The target is YhcF, a GntR-family DNA-binding transcriptional regulator from Eubacteriales, in this sequence: MPWEFDNSKPIYTQIEEEIKKKIISGALKGGDKMQSVRDLAQEAGVNPNTMQKALMEIEKQGLIITERTSGRFVTSDSEKIQRLKDSFFELKIKSLISEFVELGCSKQDLYTLIEKHFDGVKKDDK

The starting design is an 88-residue minibinder: SDAEALSKFPDHELFFLLVTAAVKGVREAMELIFNAVRDPRQLVPLARDFIADNREEGRQDGEEEKAAELDAKLQAMLRFIRRELAAQ

Predicted complex (target, then binder):
Amino acid sequence: MPWEFDNSKPIYTQIEEEIKKKIISGALKGGDKMQSVRDLAQEAGVNPNTMQKALMEIEKQGLIITERTSGRFVTSDSEKIQRLKDSFFELKIKSLISEFVELGCSKQDLYTLIEKHFDGVKKDDK
Amino acid sequence: SDAEALSKFPDHELFFLLVTAAVKGVREAMELIFNAVRDPRQLVPLARDFIADNREEGRQDGEEEKAAELDAKLQAMLRFIRRELAAQ
């Protein structure tokens, strides 16, 4: 599936976020070997140097490990992956709550909307 | 072995490994990667392109300080490449 970018944000930041989402969702599992920079850049439709820069930032955060003779791998440190998941979801929920409160939505209204629509969210069939 | 594993990568991928090693400051890895490159003269224009791309992104995105920090490391990498070429 091709990557889609928002014009209002730097491409570099969006690449970083997309790779983190793949780690969170399990599309990239702990210990998985990353695609080459050139293949990732082609898939994303970005300059390979921009992809490399994003990968270096993710590696700085400890989520990717470069093995000098083998390439890049997703960390096998499950605690780091769990911390990434927790922080990512916490930021998303804080942003949602802030926007709804600003628009006059009560706490109970938010709970009601979540319950009403939660089961309507489609997931991939096995 | 390290040398045999590196020989499987095309030069462009070895360049990206070299960038990673240079940013981390791992001289031994830089030397191993450089020695695996088949056409090391191409590393100079690749490094120049990377440096230019980083500077342009920094300007476009308003991230000039972050780009400057990386720029210093990329300049050191380019100096390393030129030194290694001169020693051949």
């Amino acid at each position: 599936m091709p990557w889609e970018f928002d014009n209002s944000k730097p491409i570099y930041t969006q690449i970083e976020e997309e790779i983190k989402k793949k780690i969170i969702s399990g599309a990239l599992k702990g210990g998985d070997k990353m695609q080459s920079v050139r293949d990732l850049a082609q898939e994303a439709g970005v300059n390979p140097n921009t992809m490399q820069k994003a990968l270096m930032e993710i590696e700085k955060q400890g989520l990717i490990i470069t093995e000098r003779t083998s390439g890049r791998f997703v960390t096998s440190d499950s605690e780091k992956i769990q911390r990434l998941k927790d922080s990512f979801f916490e930021l998303k929920i804080k942003s949602l709550i802030s926007e709804f409160v600003e628009l006059g939505c009560s706490k109970q209204d938010l709970y009601t909307l979540i319950e009403k629509h939660f089961d309507g969210v489609k997931k991939d069939d096995k | 072995s390290d040398a045999e594993a590196l020989s499987k990568f095309p030069d462009h991928e070895l360049f990206f490994l070299l960038v990673t090693a240079a940013v981390k400051g791992v001289r031994e890895a830089m030397e191993l990667i450089f020695n695996a490159v088949r056409d090391p003269r191409q590393l100079v224009p690749l490094a120049r392109d990377f440096i230019a791309d980083n500077r342009e992104e920094g300007r476009q995105d308003g991230e000039e300080e972050k780009a400057a920090e990386l720029d210093a490391k990329l300049q050191a990498m380019l100096r390393f490449i030129r030194r290694e070429l001169a020693a051949q």

The site spans the target helices carrying Val37, Arg38 and Pro48 to Glu59, along with the strands and loop from Thr66 to Arg72. Binder helix 2 lies across the middle, helix 1 meets the loop at target Arg68 and Thr69, and helix 4 runs beside target Asn47 to Lys53. All structures and binding effects here come from computation, not experiment. Each trial makes one mutation in the reference, the best design so far.

The first trial puts leucine in place of Glu13, and the predicted verdict is a severely impaired binder. In the reference, this helix 2 glutamate hydrogen-bonds to the backbone of target Val37 and Arg38. Leucine has neither a charge nor side-chain atoms that can make such bonds, which may be why no reliable complex emerges.

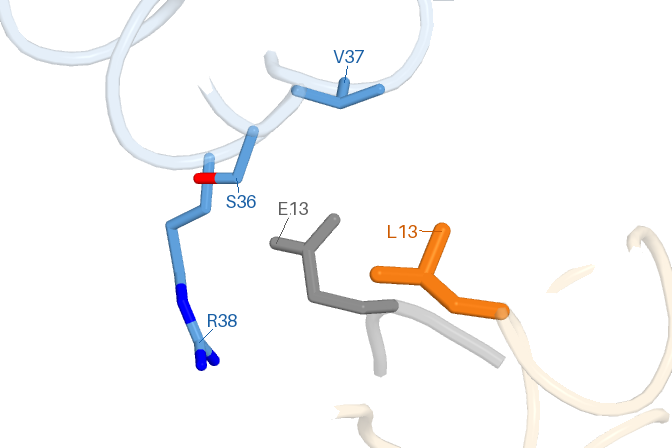
Leucine (orange) in place of binder Glu13 (gray) is overlaid on the reference pose, with target Ser36, Val37 and Arg38 in blue. The close-ups each come from a single predicted structure, whose polar contacts are dashed; some don't hold up in repeat predictions, and the text doesn't count them.

The variant with alanine in place of binder Pro10 is predicted to lose much of its affinity. This proline sits in the loop before helix 2 and has no steady contact with the target, so contacts do not explain why the variant's placement becomes uncertain. Its rigid ring may help shape the loop.

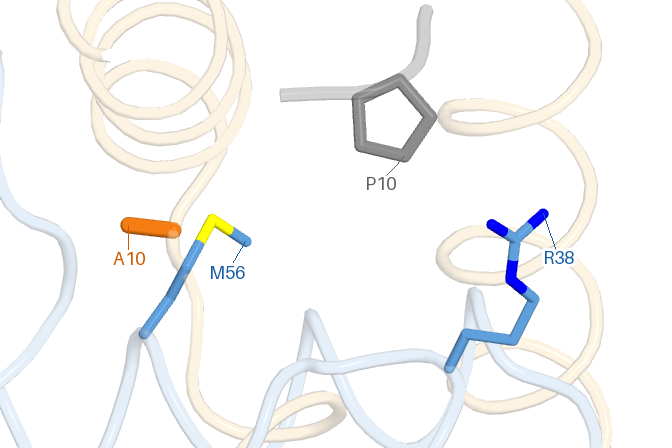
Alanine in place of binder Pro10 is overlaid on the reference pose, with target Arg38 and Met56.

For modelled binding, lysine in place of Thr20 is highly detrimental. The threonine, on helix 2, hydrogen-bonds to target Gln52 and Arg72 and rests against Thr66. The variant has no dependable bound structure, plausibly because a long, positive side chain fits poorly in a compact polar site beside an arginine.

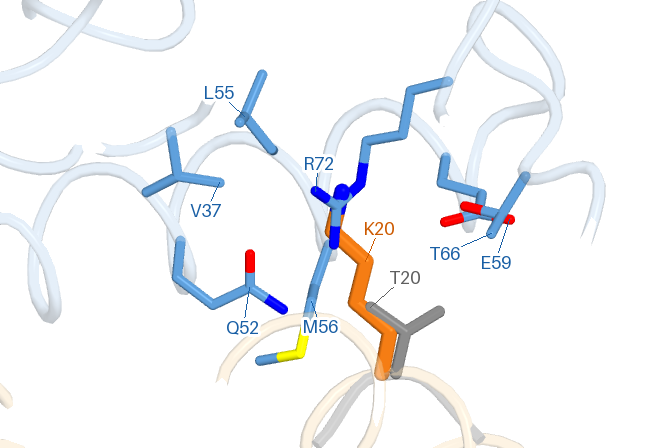
Lysine in place of Thr20 is overlaid on the reference pose, among target Gln52, Met56, Thr66 and Arg72.

With serine in place of Phe50, the design is expected to bind far less avidly than the reference. The phenylalanine ring extends from helix 4 to lie against target Asn49 and Gln52. Serine is probably too small to fill that space, and the variant cannot be placed with confidence.

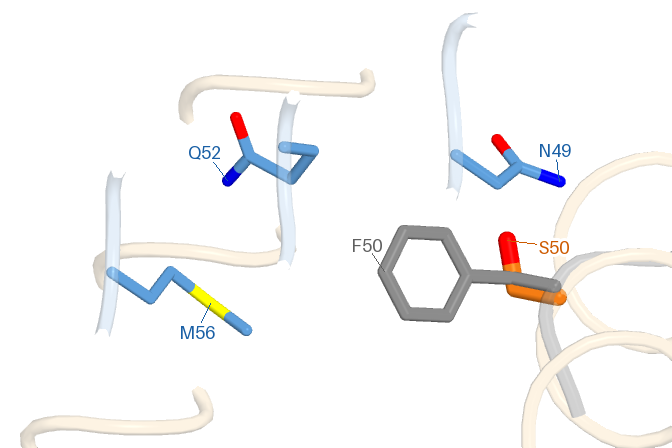
Serine in place of Phe50 is overlaid on the reference pose, with target Asn49, Gln52 and Met56.

When glutamine is tried in place of Glu13, computed binding drops sharply, and no clear binding mode remains. Glutamine is about the size of glutamate and could in principle accept a hydrogen bond from the backbone of target Val37 or Arg38. These residues begin a helix, where exposed backbone NH groups favor an anion, so the missing charge is the likely cause.

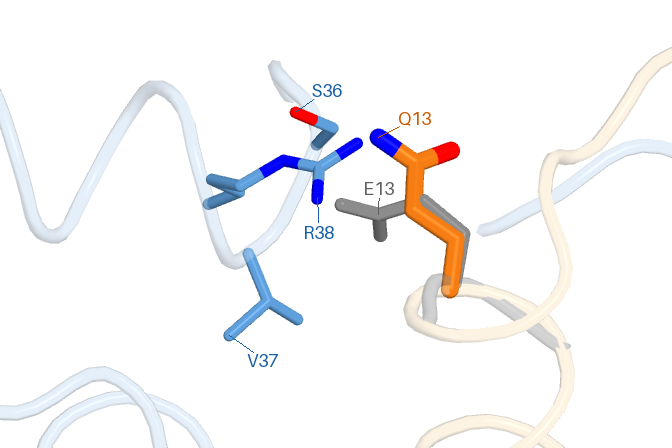
Glutamine in place of Glu13 is overlaid on the reference pose, beside target Ser36, Val37 and Arg38.

With tyrosine in place of Phe50, the binder is predicted to hold the target much less tightly. The ring that meets target Asn49 and Gln52 is retained, yet the complex becomes uncertain. There may be no room or no bonding partner for the added hydroxyl.

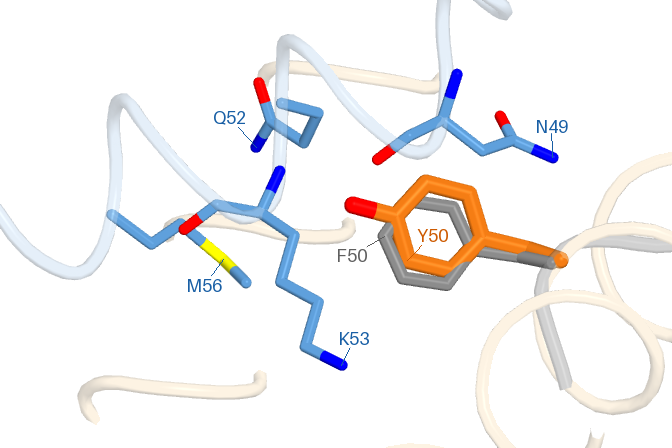
Tyrosine in place of Phe50 is overlaid on the reference pose, with target Asn49, Gln52, Lys53 and Met56.

For lysine in place of Glu13, the computed verdict is a greatly impaired binder, with no trustworthy pose. The mutation reverses the charge facing the backbone of target Val37 and Arg38. Lysine's ammonium group cannot accept hydrogen bonds there, and the arginine probably repels it.

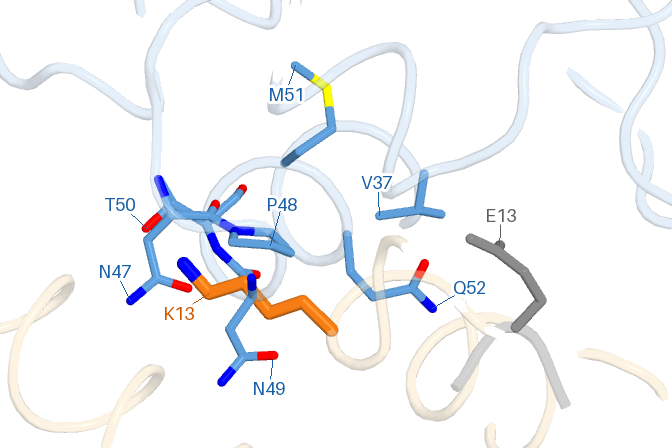
Lysine in place of Glu13 is overlaid on the reference pose, with target Val37 and Asn47 to Gln52.

The variant with tyrosine in place of binder Pro10 is expected to suffer a large loss of affinity. Its position on the target is unresolved, and the proline has no steady contact whose loss would account for this. Since a small and a large replacement fare alike, proline's restraint on the backbone seems to matter more than size.

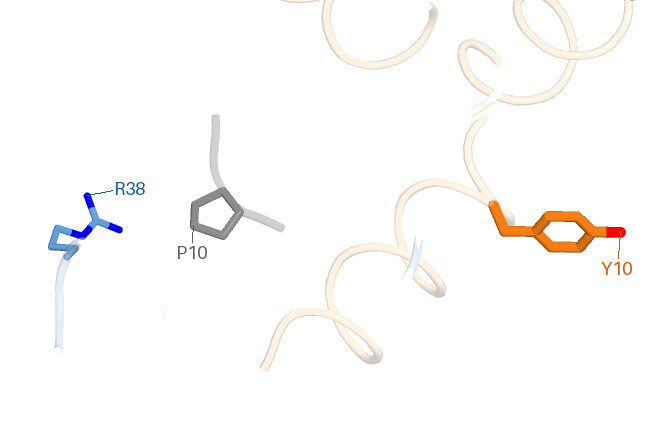
Tyrosine in place of binder Pro10 is overlaid on the reference pose, with target Arg38.

As far as predicted binding goes, tyrosine in place of Phe16 is beneficial. This helix 2 residue keeps its packing against target Val37, Pro48 and Gln52, as well as a backbone hydrogen bond with Gln52. It adds a hydrogen bond to target Asn49, presumably through the new hydroxyl, and that is the likely source of the gain. Elsewhere, binder Glu13 settles against target Val37, while binder Val23 loses contact with target Met56. This variant becomes the reference.

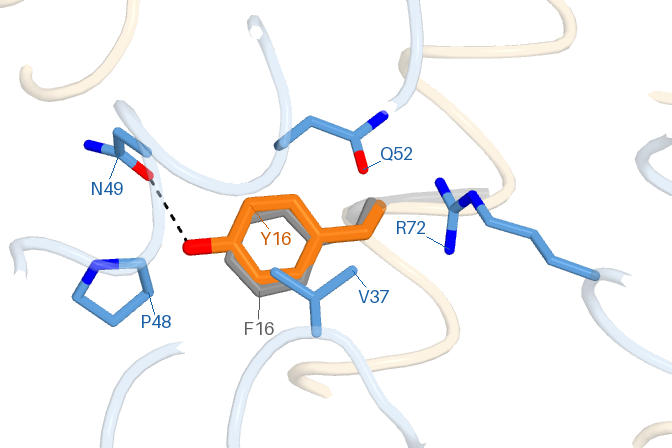
Tyrosine in place of Phe16 is shown with target Val37, Pro48, Asn49 and Gln52.

With arginine in place of Glu56, the design is expected to bind about as well as the reference. Neither side chain at this helix 4 position engages the target steadily, which probably makes the charge reversal tolerable. Binder Asp61 loses a contact with target Tyr12, and the mutation is not kept.

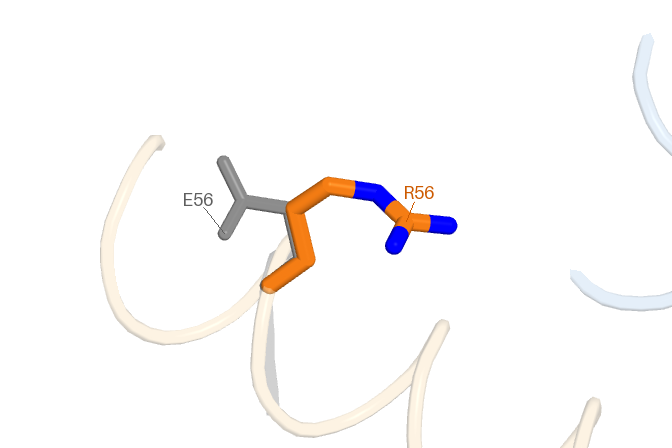
Arginine in place of binder Glu56 is shown with no target residue near enough to draw.

When glutamate is tried in place of His12, modelled binding rises. The histidine, on helix 2, only grazes target Arg38, whereas glutamate forms a salt bridge with it, suggesting that this basic patch rewards a second acid. Binder Glu13 shifts too, gaining a salt bridge with target Arg72 while losing its packing on Val37 and its bond to the Arg38 backbone. Binder Phe9 now meets target Gly71, binder Val23 regains target Met56, and binder Asp53 no longer packs against target Asn49. The new reference carries both Glu12 and Tyr16.

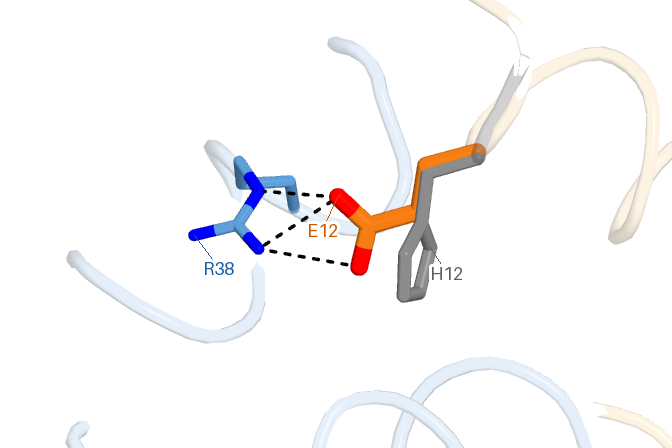
Glutamate in place of binder His12 is shown with target Arg38.

With valine in place of Lys66, the binder is predicted to hold the target about as tightly as before. The helix 5 lysine hydrogen-bonds to target Tyr12 and forms a salt bridge with target Glu57, and valine keeps neither contact. Such bonds may be worth little where water competes for them. The reference is unchanged.

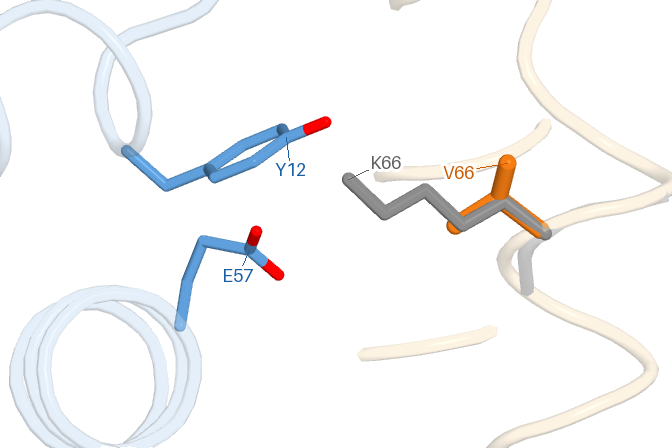
Valine in place of binder Lys66 is shown with target Tyr12 and Glu57.

For arginine in place of Leu6, the predicted verdict is an equivalent binder. The helix 1 leucine leans on target Thr69, but arginine finds no steady partner. Binder Asp2 also lets go of target Arg68 and Thr69, and binder Phe9 of target Gly71. New packing of binder Leu17 against target Thr69, Gly71 and Arg72 may compensate. Leu6 stays.

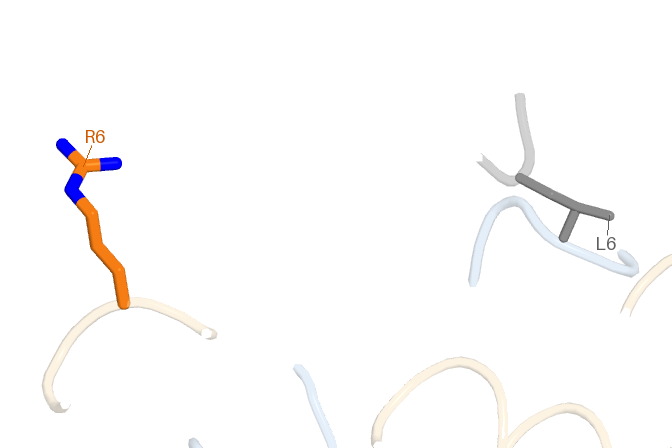
Arginine in place of Leu6 is shown with the reference binder laid onto the new pose and no target residue within drawing range.

The variant with aspartate in place of Glu13 is expected to keep roughly the reference's affinity. Glutamate here touches target Ser36, bonds to the Val37 backbone and pairs with Arg72, while the shorter aspartate only brushes Ser36 and Arg38. Binder Glu12 gains packing against target Arg38, and binder Phe9 loses target Gly71. Negative charge thus appears to count for more than the exact bonds, at least with Glu12 present. The reference keeps Glu13.

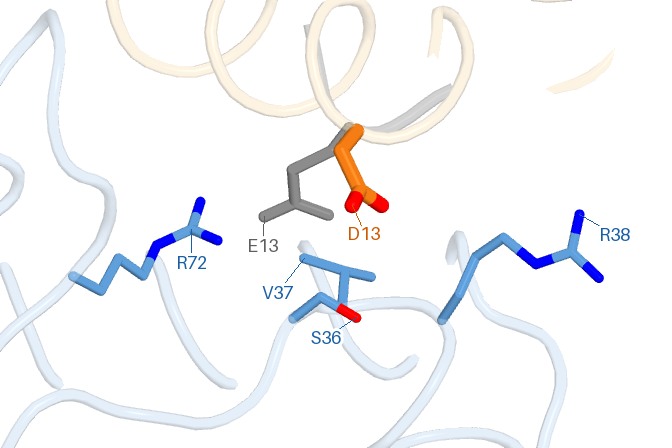
Aspartate in place of Glu13 is shown with target Ser36, Val37, Arg38 and Arg72.

Lysine in place of Glu13, now alongside Glu12 and Tyr16, is strongly detrimental to computed binding. No reliable complex is found. A cation probably suits neither the backbone of target Val37 nor the charge of Arg72, and the two retained mutations do not make up for it.

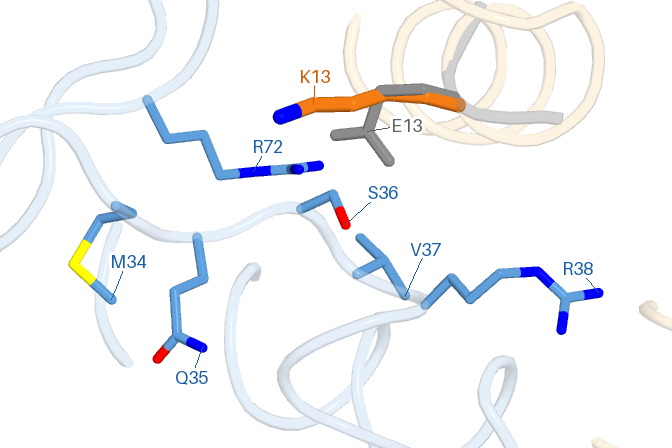
Lysine in place of Glu13 is overlaid on the reference pose, with target Ser36, Val37, Arg38 and Arg72.

With glutamine in place of Leu17, the design is predicted to bind about as avidly as the reference. This helix 2 leucine only skims target Thr66 and Gly71, and glutamine makes similarly faint contact with Arg68. Binder Glu13 loses its salt bridge with target Arg72, and binder Thr20 its packing on target Thr66, suggesting that neither contact is essential. The mutation is not carried forward.

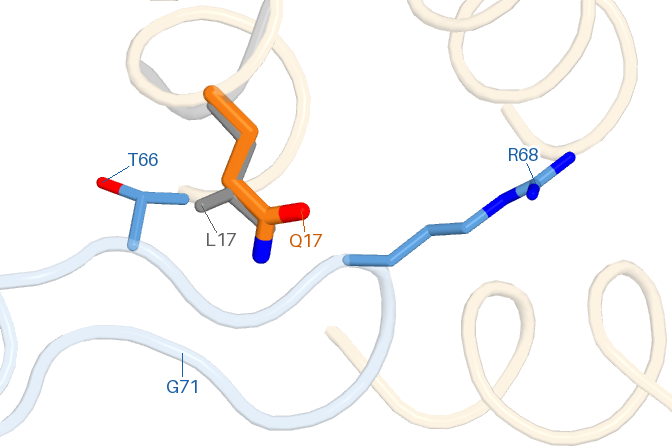
Glutamine in place of Leu17 is shown with target Thr66, Arg68 and Gly71.

When asparagine is tried in place of binder Asp49, modelled binding holds steady. Both side chains at this helix 4 position scarcely reach target Asn49, so the charge appears dispensable. Binder Phe9 slips away from target Gly71 without evident cost, and the reference stands.

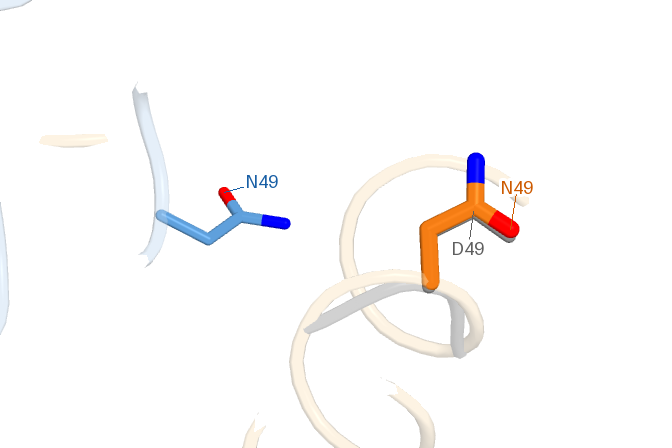
Asparagine in place of binder Asp49 is shown with target Asn49.

With asparagine in place of binder Glu57, the design is expected to bind far less tightly. The helix 4 glutamate lies against target Thr50, hydrogen-bonds to it and forms a salt bridge with Lys53. Shorter and uncharged, asparagine hardly meets either residue, which probably explains the loss. The hydrogen bond from binder Lys66 to target Tyr12 also disappears. The glutamate is retained.

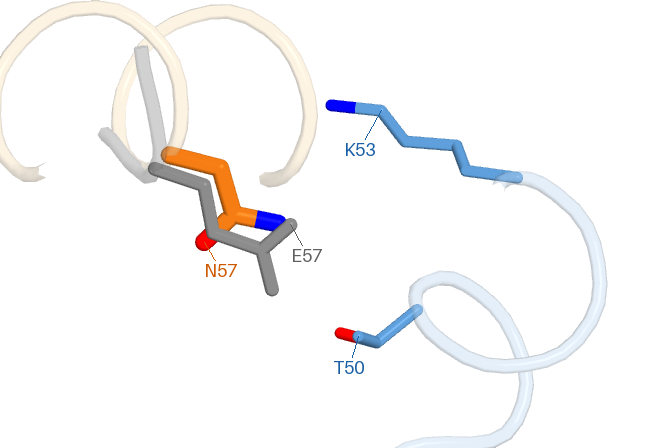
Asparagine in place of binder Glu57 is shown with target Thr50 and Lys53.

For proline in place of Phe50, the computed verdict is a badly impaired binder whose placement is uncertain. The mutation removes the aromatic ring that covers target Asn49, Gln52 and Lys53. Proline may also distort helix 4 and displace its other contact residues.

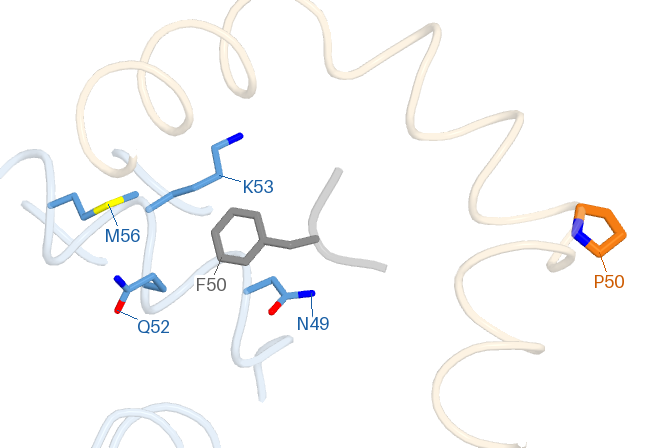
Proline in place of Phe50 is overlaid on the reference pose, with target Asn49, Gln52, Lys53 and Met56.

The best design overall has glutamate in place of His12 and tyrosine in place of Phe16. Its interface is modelled with confidence, and it is predicted to bind far better than the start.

Its sequence is: SDAEALSKFPDEELFYLLVTAAVKGVREAMELIFNAVRDPRQLVPLARDFIADNREEGRQDGEEEKAAELDAKLQAMLRFIRRELAAQ

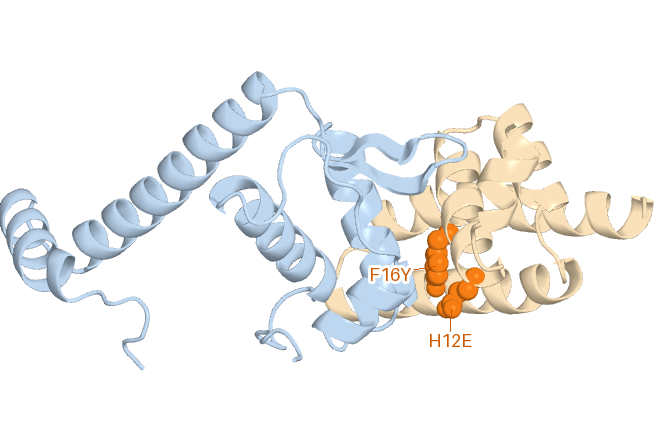
The whole final complex shows the target in pale blue and the binder in pale orange, with binder Glu12 and Tyr16 as orange spheres.

The predictions favor a binder anchored by helices 2 and 4. On helix 2, they call for acids at positions 12 and 13, facing target Arg38, Arg72 and the Val37 backbone. Tyrosine at 16 combines packing with a hydrogen bond to target Asn49, and a small polar threonine at 20 suits target Gln52 and Arg72. On helix 4, they favor phenylalanine at 50 and a glutamate at 57 that reaches target Thr50 and Lys53. Binder Pro10 is best kept, probably for the shape of its loop, while positions 6, 17, 49, 56 and 66 tolerate the replacements tried.

The predictions argue against a neutral or positive residue at binder position 13, lysine at 20, asparagine at 57, and serine, proline or even tyrosine at 50. An aromatic hydroxyl appears to help against this target where it finds a partner, as it does at position 16.